The site on this CoA-binding protein from Thermoplasmata posed a problem of mixed chemistry. Its helices presented hydrophobic side chains among charged ones, while its loops offered polar groups that a binder would have to satisfy or leave in water. A nanobody was varied against this surface, each trial building on the running best. All structures and shifts in binding described here were computed, not measured.

Target sequence: MRIMLIKNEDKILKIAKNAKNVAVVGISENKERASYQISQQIKDRYNLFMVNPRYYGKEILGKKVYASLKDIEEKIDIVNVFRNPKFIEEILREAVEINAKVVWLQPGSENMELIEKYKDKIDIIYNSCLGVVSKMIK

Starting nanobody: QVQLQESGGGLVQAGGSLRLSCAASAALNSGIVMGWYRQAPGKERAAAAAAAAGGVGIAADSVKGRFTISRDNAKNTVYLQMNSLKPEDTAVYYCAAFDLGEKARWYWGQGTQVTVSS

The predicted pose of the binder on its target:
Amino acid sequence: MRIMLIKNEDKILKIAKNAKNVAVVGISENKERASYQISQQIKDRYNLFMVNPRYYGKEILGKKVYASLKDIEEKIDIVNVFRNPKFIEEILREAVEINAKVVWLQPGSENMELIEKYKDKIDIIYNSCLGVVSKMIK
Amino acid sequence: QVQLQESGGGLVQAGGSLRLSCAASAALNSGIVMGWYRQAPGKERAAAAAAAAGGVGIAADSVKGRFTISRDNAKNTVYLQMNSLKPEDTAVYYCAAFDLGEKARWYWGQGTQVTVSS
């Protein structure tokens, strides 16, 4: 098991339990999207930072929307990613730049080539859902 | 529409084991998280375990070390191995699938009763 890829149940649960600041990359105003629904489910557990250049200047779930991870002044524990796998490299690069603790690729956002490229630069969770995991911790 | 069919519930003595199965009626893509939820009498439905395709199974704190989820993607089936059962594990156990696709959707099974006697 590689240290930079987080595939361990105990470590995934610990990360979800201890995180405070979560950036939601790919947040949508469409209430039917997973990014909206999961953010609504977890907003009382985490301090959410909404990121999507398409919605810059708007509010979603009562939070202003940032154009980029780099615009967030607070330290980010989890970068929670809802994006097409083809478009996650910029997110990975920015997450490394801001020294985020973990990138969490929601199911359907994973790209194994990019995970291999970045696993030695930042901790990555994939094939797991933060919304589902957060309901399993106290 | 995806239908989920559970099996394997029943009556068991404390300390015993059961294995629940849940089959999906159609192939599920990598954007789907399958899991088990339970509802004890007078309580709200609570997560017990979940797994995404190719991912590690995650068990809730209350059952960690005793319950193990596994997933057979070729059969679109998820299993819950329940060991060291306690009376407080008595509940209706529901299979669920959360599809994170274009429209996020939950699919639920009918539930199967698990009763643990002392």

Residues were numbered sequentially along each chain, without an antibody numbering scheme.

The first trial changed the binder's isoleucine 32 to valine, at a CDR1 position with no stable target contact. Following this change, the nanobody was predicted to bind about as tightly as the starting design, which was retained. Valine also found no partner, so the missing methyl group probably mattered little. A backbone hydrogen bond from binder Ala53 to target Asn127 disappeared without evident cost.

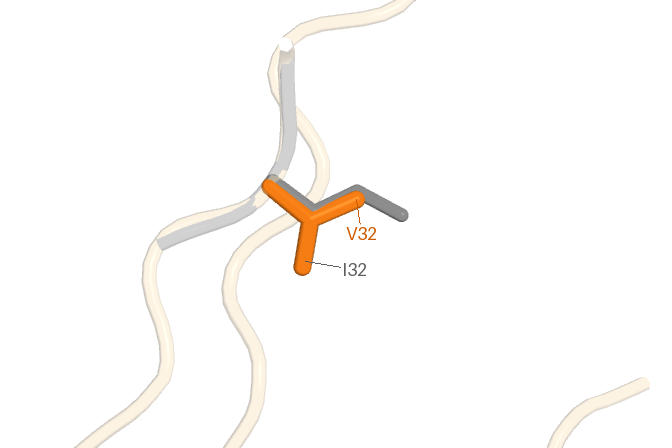
Isoleucine 32 to valine, with the old side chain gray and the new one orange; target residues, blue in close-ups, were too distant to draw. Here and below, any dashes link polar atoms that lie close in one sampled model; the description keeps to bonds found in a majority of the models.

The second trial changed isoleucine 58 to tyrosine in CDR2 and lysine 103 to arginine in CDR3. Ile58 had nestled among the target's Glu9, Ile12, Leu13 and Met136, and Lys103 had formed a salt bridge with its Glu32. When both were introduced, predicted binding weakened sharply, and the complex could not be modelled reliably. The aromatic ring may have crowded the helical patch, although neither change was tested alone.

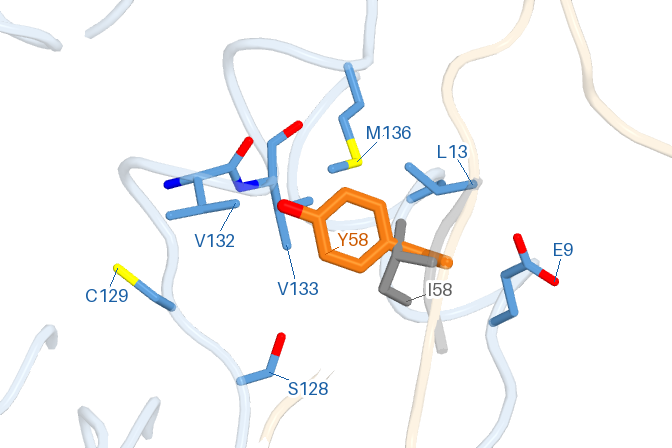
Isoleucine 58 to tyrosine, overlaid on the earlier pose near target Glu9, Leu13, Val133 and Met136.

Next came glycine 54 to asparagine, in CDR2, where the glycine backbone had hydrogen-bonded to target Asn127. Computed binding by this variant trailed far behind that of the running best. No dependable arrangement emerged, perhaps because the loop needed a conformation or close approach that glycine permits.

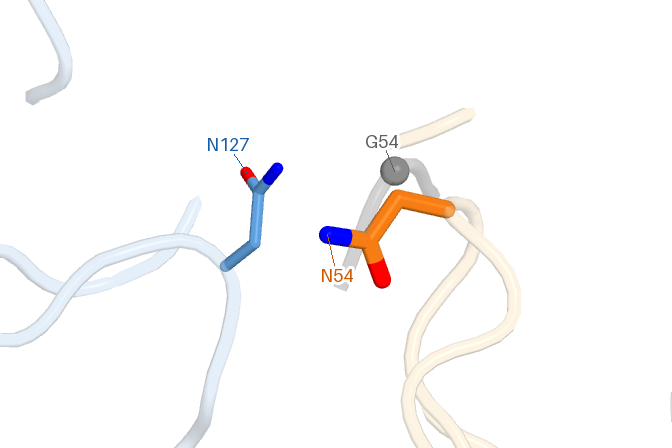
Glycine 54 to asparagine, beside target Asn127.

The fourth trial changed isoleucine 58 to methionine, again replacing the side chain that touched target Glu9, Ile12, Leu13 and Met136. For this change, predicted binding was much lower, and the binder's placement became uncertain. Since methionine is also hydrophobic, the patch seemed to prefer isoleucine's compact, branched shape to a longer, flexible chain.

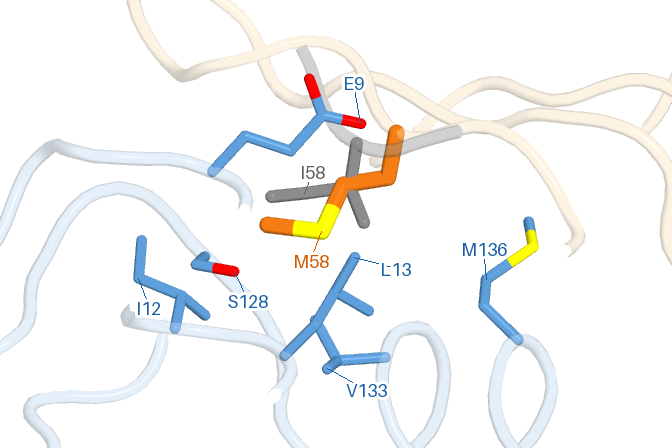
Isoleucine 58 to methionine, among target Glu9, Ile12, Leu13 and Met136.

In CDR3, alanine 104 to tryptophan replaced a residue that lay against target Ala34 and shared a main-chain hydrogen bond with Glu32. Following this change, the nanobody was expected to bind far less tightly. The model gave no trustworthy contacts, but an indole would plausibly be hard to accommodate where two backbones met.

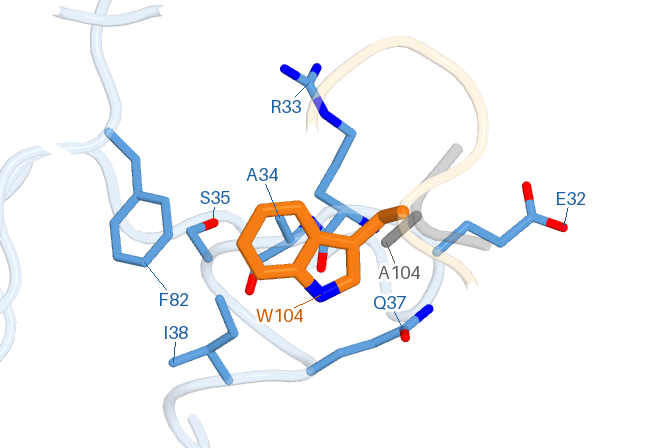
Alanine 104 to tryptophan, overlaid on the earlier pose near target Glu32, Ala34, Gln37 and Ile38.

The sixth trial combined glycine 55 to tyrosine in CDR2 with glutamate 102 to tyrosine in CDR3. The glycine had grazed target Asn127, and the glutamate backbone had hydrogen-bonded to target Arg33. With both tyrosines introduced, computed binding weakened greatly and no convincing complex formed. Either ring could have disturbed its loop, and their effects could not be separated.

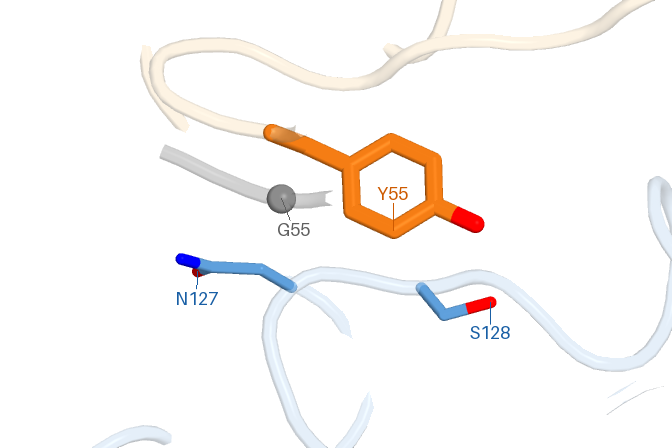
Glycine 55 to tyrosine, beside target Asn127 and Ser128.

Phenylalanine 98 to leucine then altered a CDR3 residue that rested on target Ile38. Predicted binding by this variant trailed that of the running best. Leucine only brushed the target's Ile38, Cys129 and Val132. Binder Leu100 shifted from target Ala34 to Ile38 and Cys129, and binder Ala104 met target Gln37, but this rearrangement apparently did not make up for the ring.

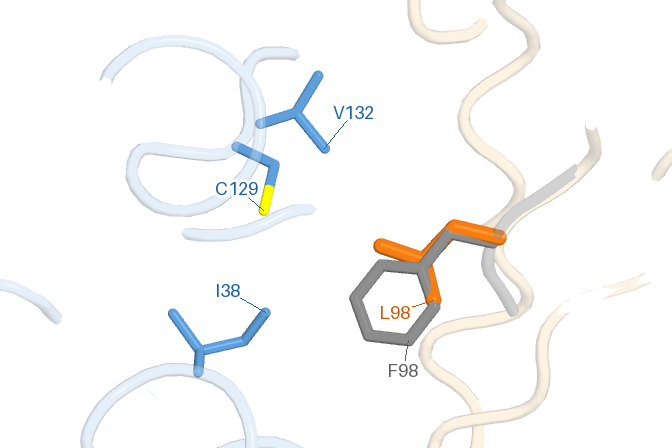
Phenylalanine 98 to leucine, facing target Ile38, Cys129 and Val132.

The eighth trial changed glycine 31 to asparagine, at a CDR1 position lightly touching target Pro107 and Gly108. For this change, predicted binding was higher, and the variant became the running best. Asparagine touched the same residues just as lightly, and the backbone bond from binder Ala53 to target Asn127 was lost, so the contacts did not explain the gain.

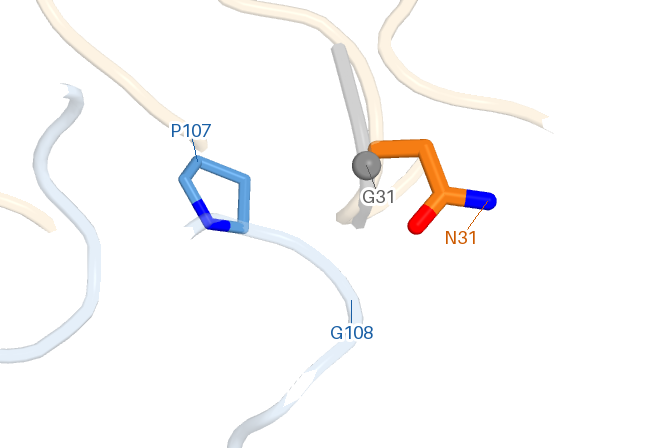
Glycine 31 to asparagine, near target Pro107 and Gly108.

On that design, asparagine 31 to lysine was paired with alanine 53 to lysine in CDR2. The asparagine had skimmed target Pro107 and Gly108, and the alanine target Asn127. Following these changes, the nanobody was predicted to bind more tightly, and both lysines were carried forward. Lys31 settled against target Gly108, and the Lys53 backbone restored the hydrogen bond to Asn127. Longer reach at position 31 or a better-seated CDR2 may have helped, but neither change could be credited alone.

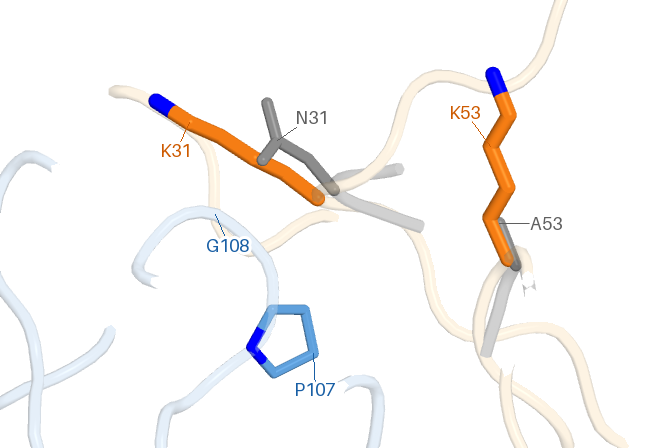
Asparagine 31 to lysine and alanine 53 to lysine, with target Pro107 and Gly108.

The tenth trial changed isoleucine 58 to leucine and lysine 103 to leucine. Ile58 still occupied its helical patch, while Lys103 now lay against target Glu32 without a salt bridge. When the leucines were introduced, modelled binding weakened. Leu58 kept target Glu9 and Met136 but lost Ile12 and Leu13. Leu103 still touched Glu32, and binder Glu102 gained a salt bridge to target Arg33. Poorer hydrophobic packing at position 58 was a likely cause, though removing the lysine may have contributed.

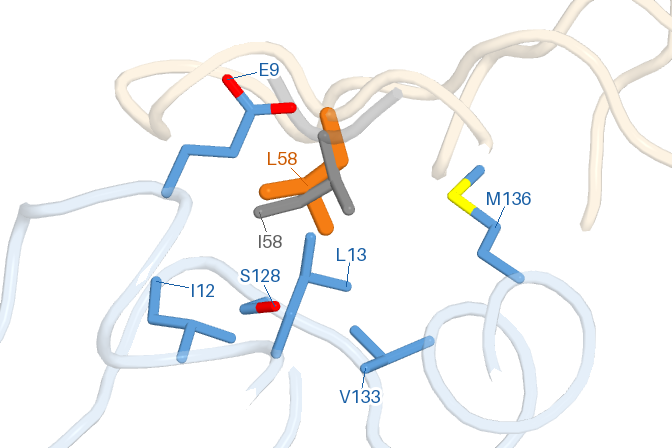
Isoleucine 58 to leucine, among target Glu9, Ile12, Leu13 and Met136.

Glycine 54 to isoleucine and glycine 55 to serine came next, replacing the CDR2 residues that respectively hydrogen-bonded to and grazed target Asn127. Computed binding by this variant fell far short of the running best, with no reliable binding geometry. As with asparagine at position 54, added side chains may have been incompatible with the shape of this turn.

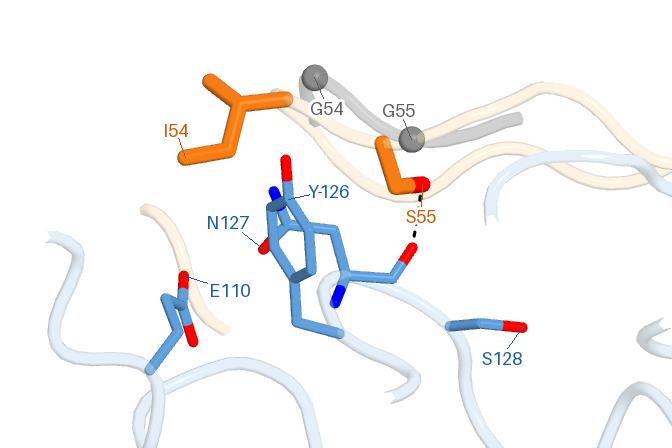
Glycine 54 to isoleucine and glycine 55 to serine, near target Glu110, Tyr126, Asn127 and Ser128.

The twelfth trial changed lysine 31 to phenylalanine and alanine 59 to arginine. The lysine had rested on target Gly108, and the alanine, in CDR2, had bonded through its backbone to target Glu9. For this pair, predicted binding was much lower. Arg59 nevertheless kept that bond and added packing and a salt bridge with Glu9, while binder Ile32 and Trp106 gained contact with target Pro107 and Val132, respectively. Phe31 had no lasting partner, and binder Leu100 left target Ala34. These losses may have mattered, but did not readily explain so large a decline.

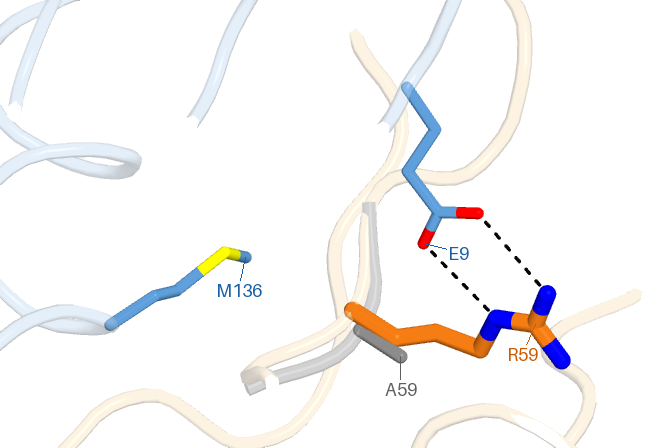
Alanine 59 to arginine, with target Glu9 and Met136.

Serine 30 to asparagine, in CDR1, was then combined with phenylalanine 98 to leucine. The serine had made glancing contact with target Pro107, Gly108 and Glu110, and the ring had covered Ile38. Following these changes, the nanobody was expected to bind about as tightly as the running best, which was kept. Asn30 hydrogen-bonded to Glu110, while Leu98 scarcely reached Ile38 and Val132. Binder Leu100 gained target Cys129, binder Ala104 exchanged its hydrogen bond to target Gln37 for packing, and framework Ala47 lost target Lys135. Gains and losses possibly cancelled.

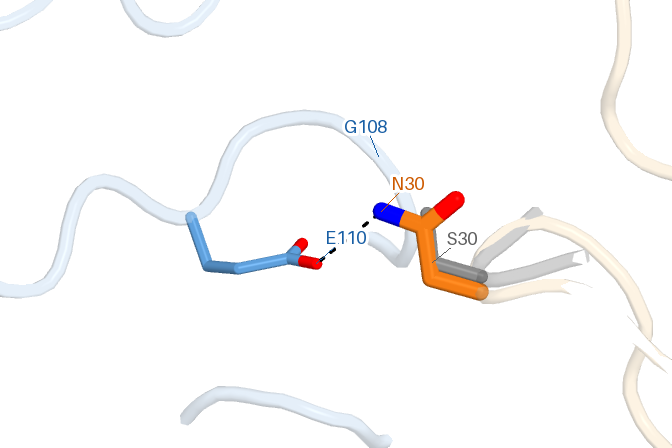
Serine 30 to asparagine, near target Gly108 and Glu110.

The fourteenth trial paired valine 56 to proline, in CDR2, with phenylalanine 98 to leucine. The old residues had touched target Glu9 and Ile38, respectively. With both introduced, predicted binding stayed about the same, and neither was adopted. Pro56 lay against target Lys7 and Ile12, and Leu98 again sat loosely. Binder Leu100 gained target Cys129, while the contact with target Lys135 and the hydrogen bond to Gln37 again lapsed. The new packing may have offset these losses.

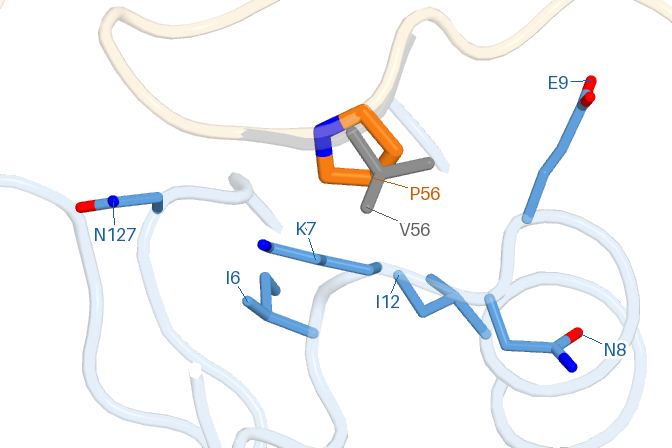
Valine 56 to proline, near target Lys7, Glu9, Ile12 and Asn127.

Phenylalanine 98 to leucine was also tried with tryptophan 106 to threonine, removing the CDR3 ring on target Ile38 and another that grazed Gln41 and Val132. Computed binding by this variant resembled that of the running best, which remained in place. Thr106 made no stable contact and Leu98 only faint ones, while binder Leu100 again reached target Cys129. Leu98 had been costly alone in the starting design, so either the added lysines or its partner changes presumably cushioned it in these pairings.

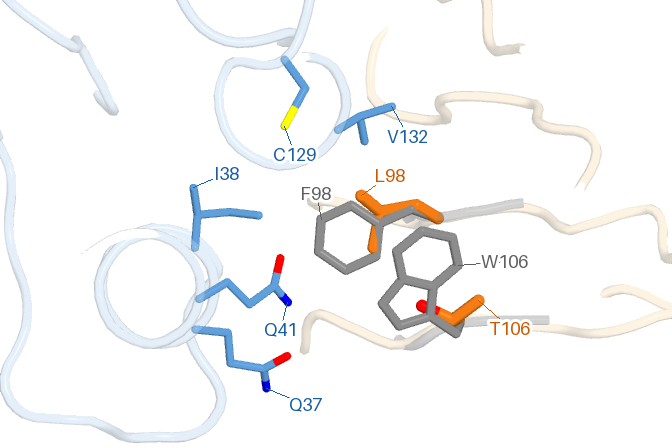
Phenylalanine 98 to leucine and tryptophan 106 to threonine, facing target Ile38, Gln41, Cys129 and Val132.

The sixteenth trial changed valine 33 to alanine in CDR1 and leucine 100 to glycine in CDR3. The valine had contacted target Val132, and the leucine had spanned target Ala34 and Pro107. For this pair, predicted binding was far lower, and the nanobody could not be placed with confidence. Trimming both side chains probably removed hydrophobic packing, and glycine may also have loosened CDR3.

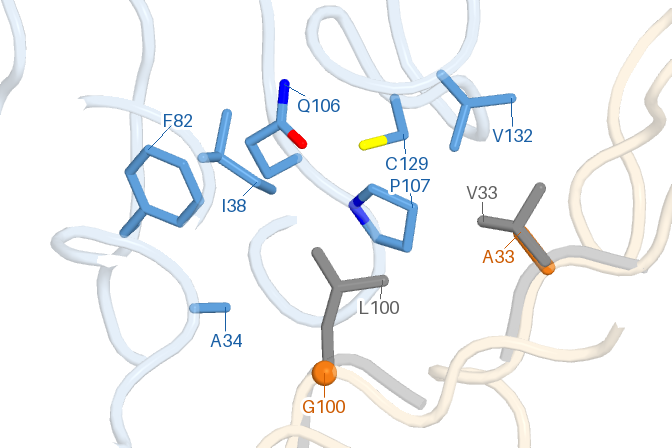
Leucine 100 to glycine and valine 33 to alanine, overlaid on the earlier pose near target Ala34, Ile38, Pro107 and Val132.

The best design overall came from the ninth trial. It differed from the start by glycine 31 to lysine and alanine 53 to lysine, and was predicted to bind more tightly through a confidently modelled interface.

Final nanobody: QVQLQESGGGLVQAGGSLRLSCAASAALNSKIVMGWYRQAPGKERAAAAAAAKGGVGIAADSVKGRFTISRDNAKNTVYLQMNSLKPEDTAVYYCAAFDLGEKARWYWGQGTQVTVSS

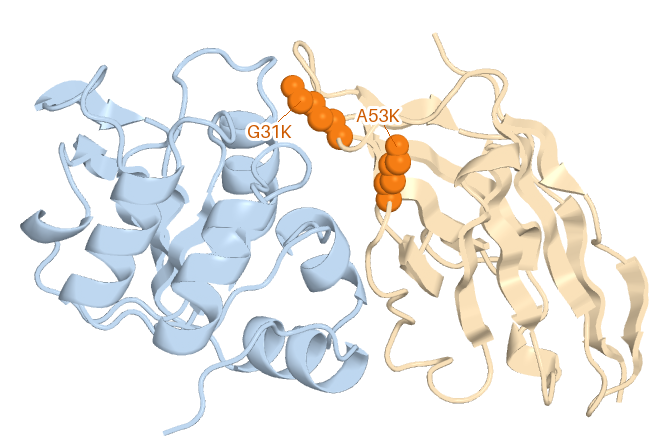
The whole final complex, with the target pale blue, the binder pale orange and the side chains that differ from the start as orange spheres.

Taken together, the predictions favored a binder that matched the target's helices with well-fitted hydrophobic side chains and approached its loops closely through the backbone. Binder Ile58 suited the patch around target Ile12, Leu13 and Met136, while Val33, Phe98 and Leu100 covered target Val132, Ile38, Ala34 and Pro107. Small residues were preferred at binder positions 54 and 104, whose backbones bonded to target Asn127 and Glu32, and lysines at 31 and 53 were favored as a pair. Framework Asp61 and Lys64 supplied a backbone bond to target Met136 and a salt bridge to Asp10, though neither was varied. Binder positions 30, 32, 56 and 106 appeared more permissive, as did 98 in some combinations. The predictions argued against reshaping Ile58, enlarging the CDR2 glycines or Ala104, trimming Val33 and Leu100 together, or taking a new salt bridge as sufficient evidence of a better design.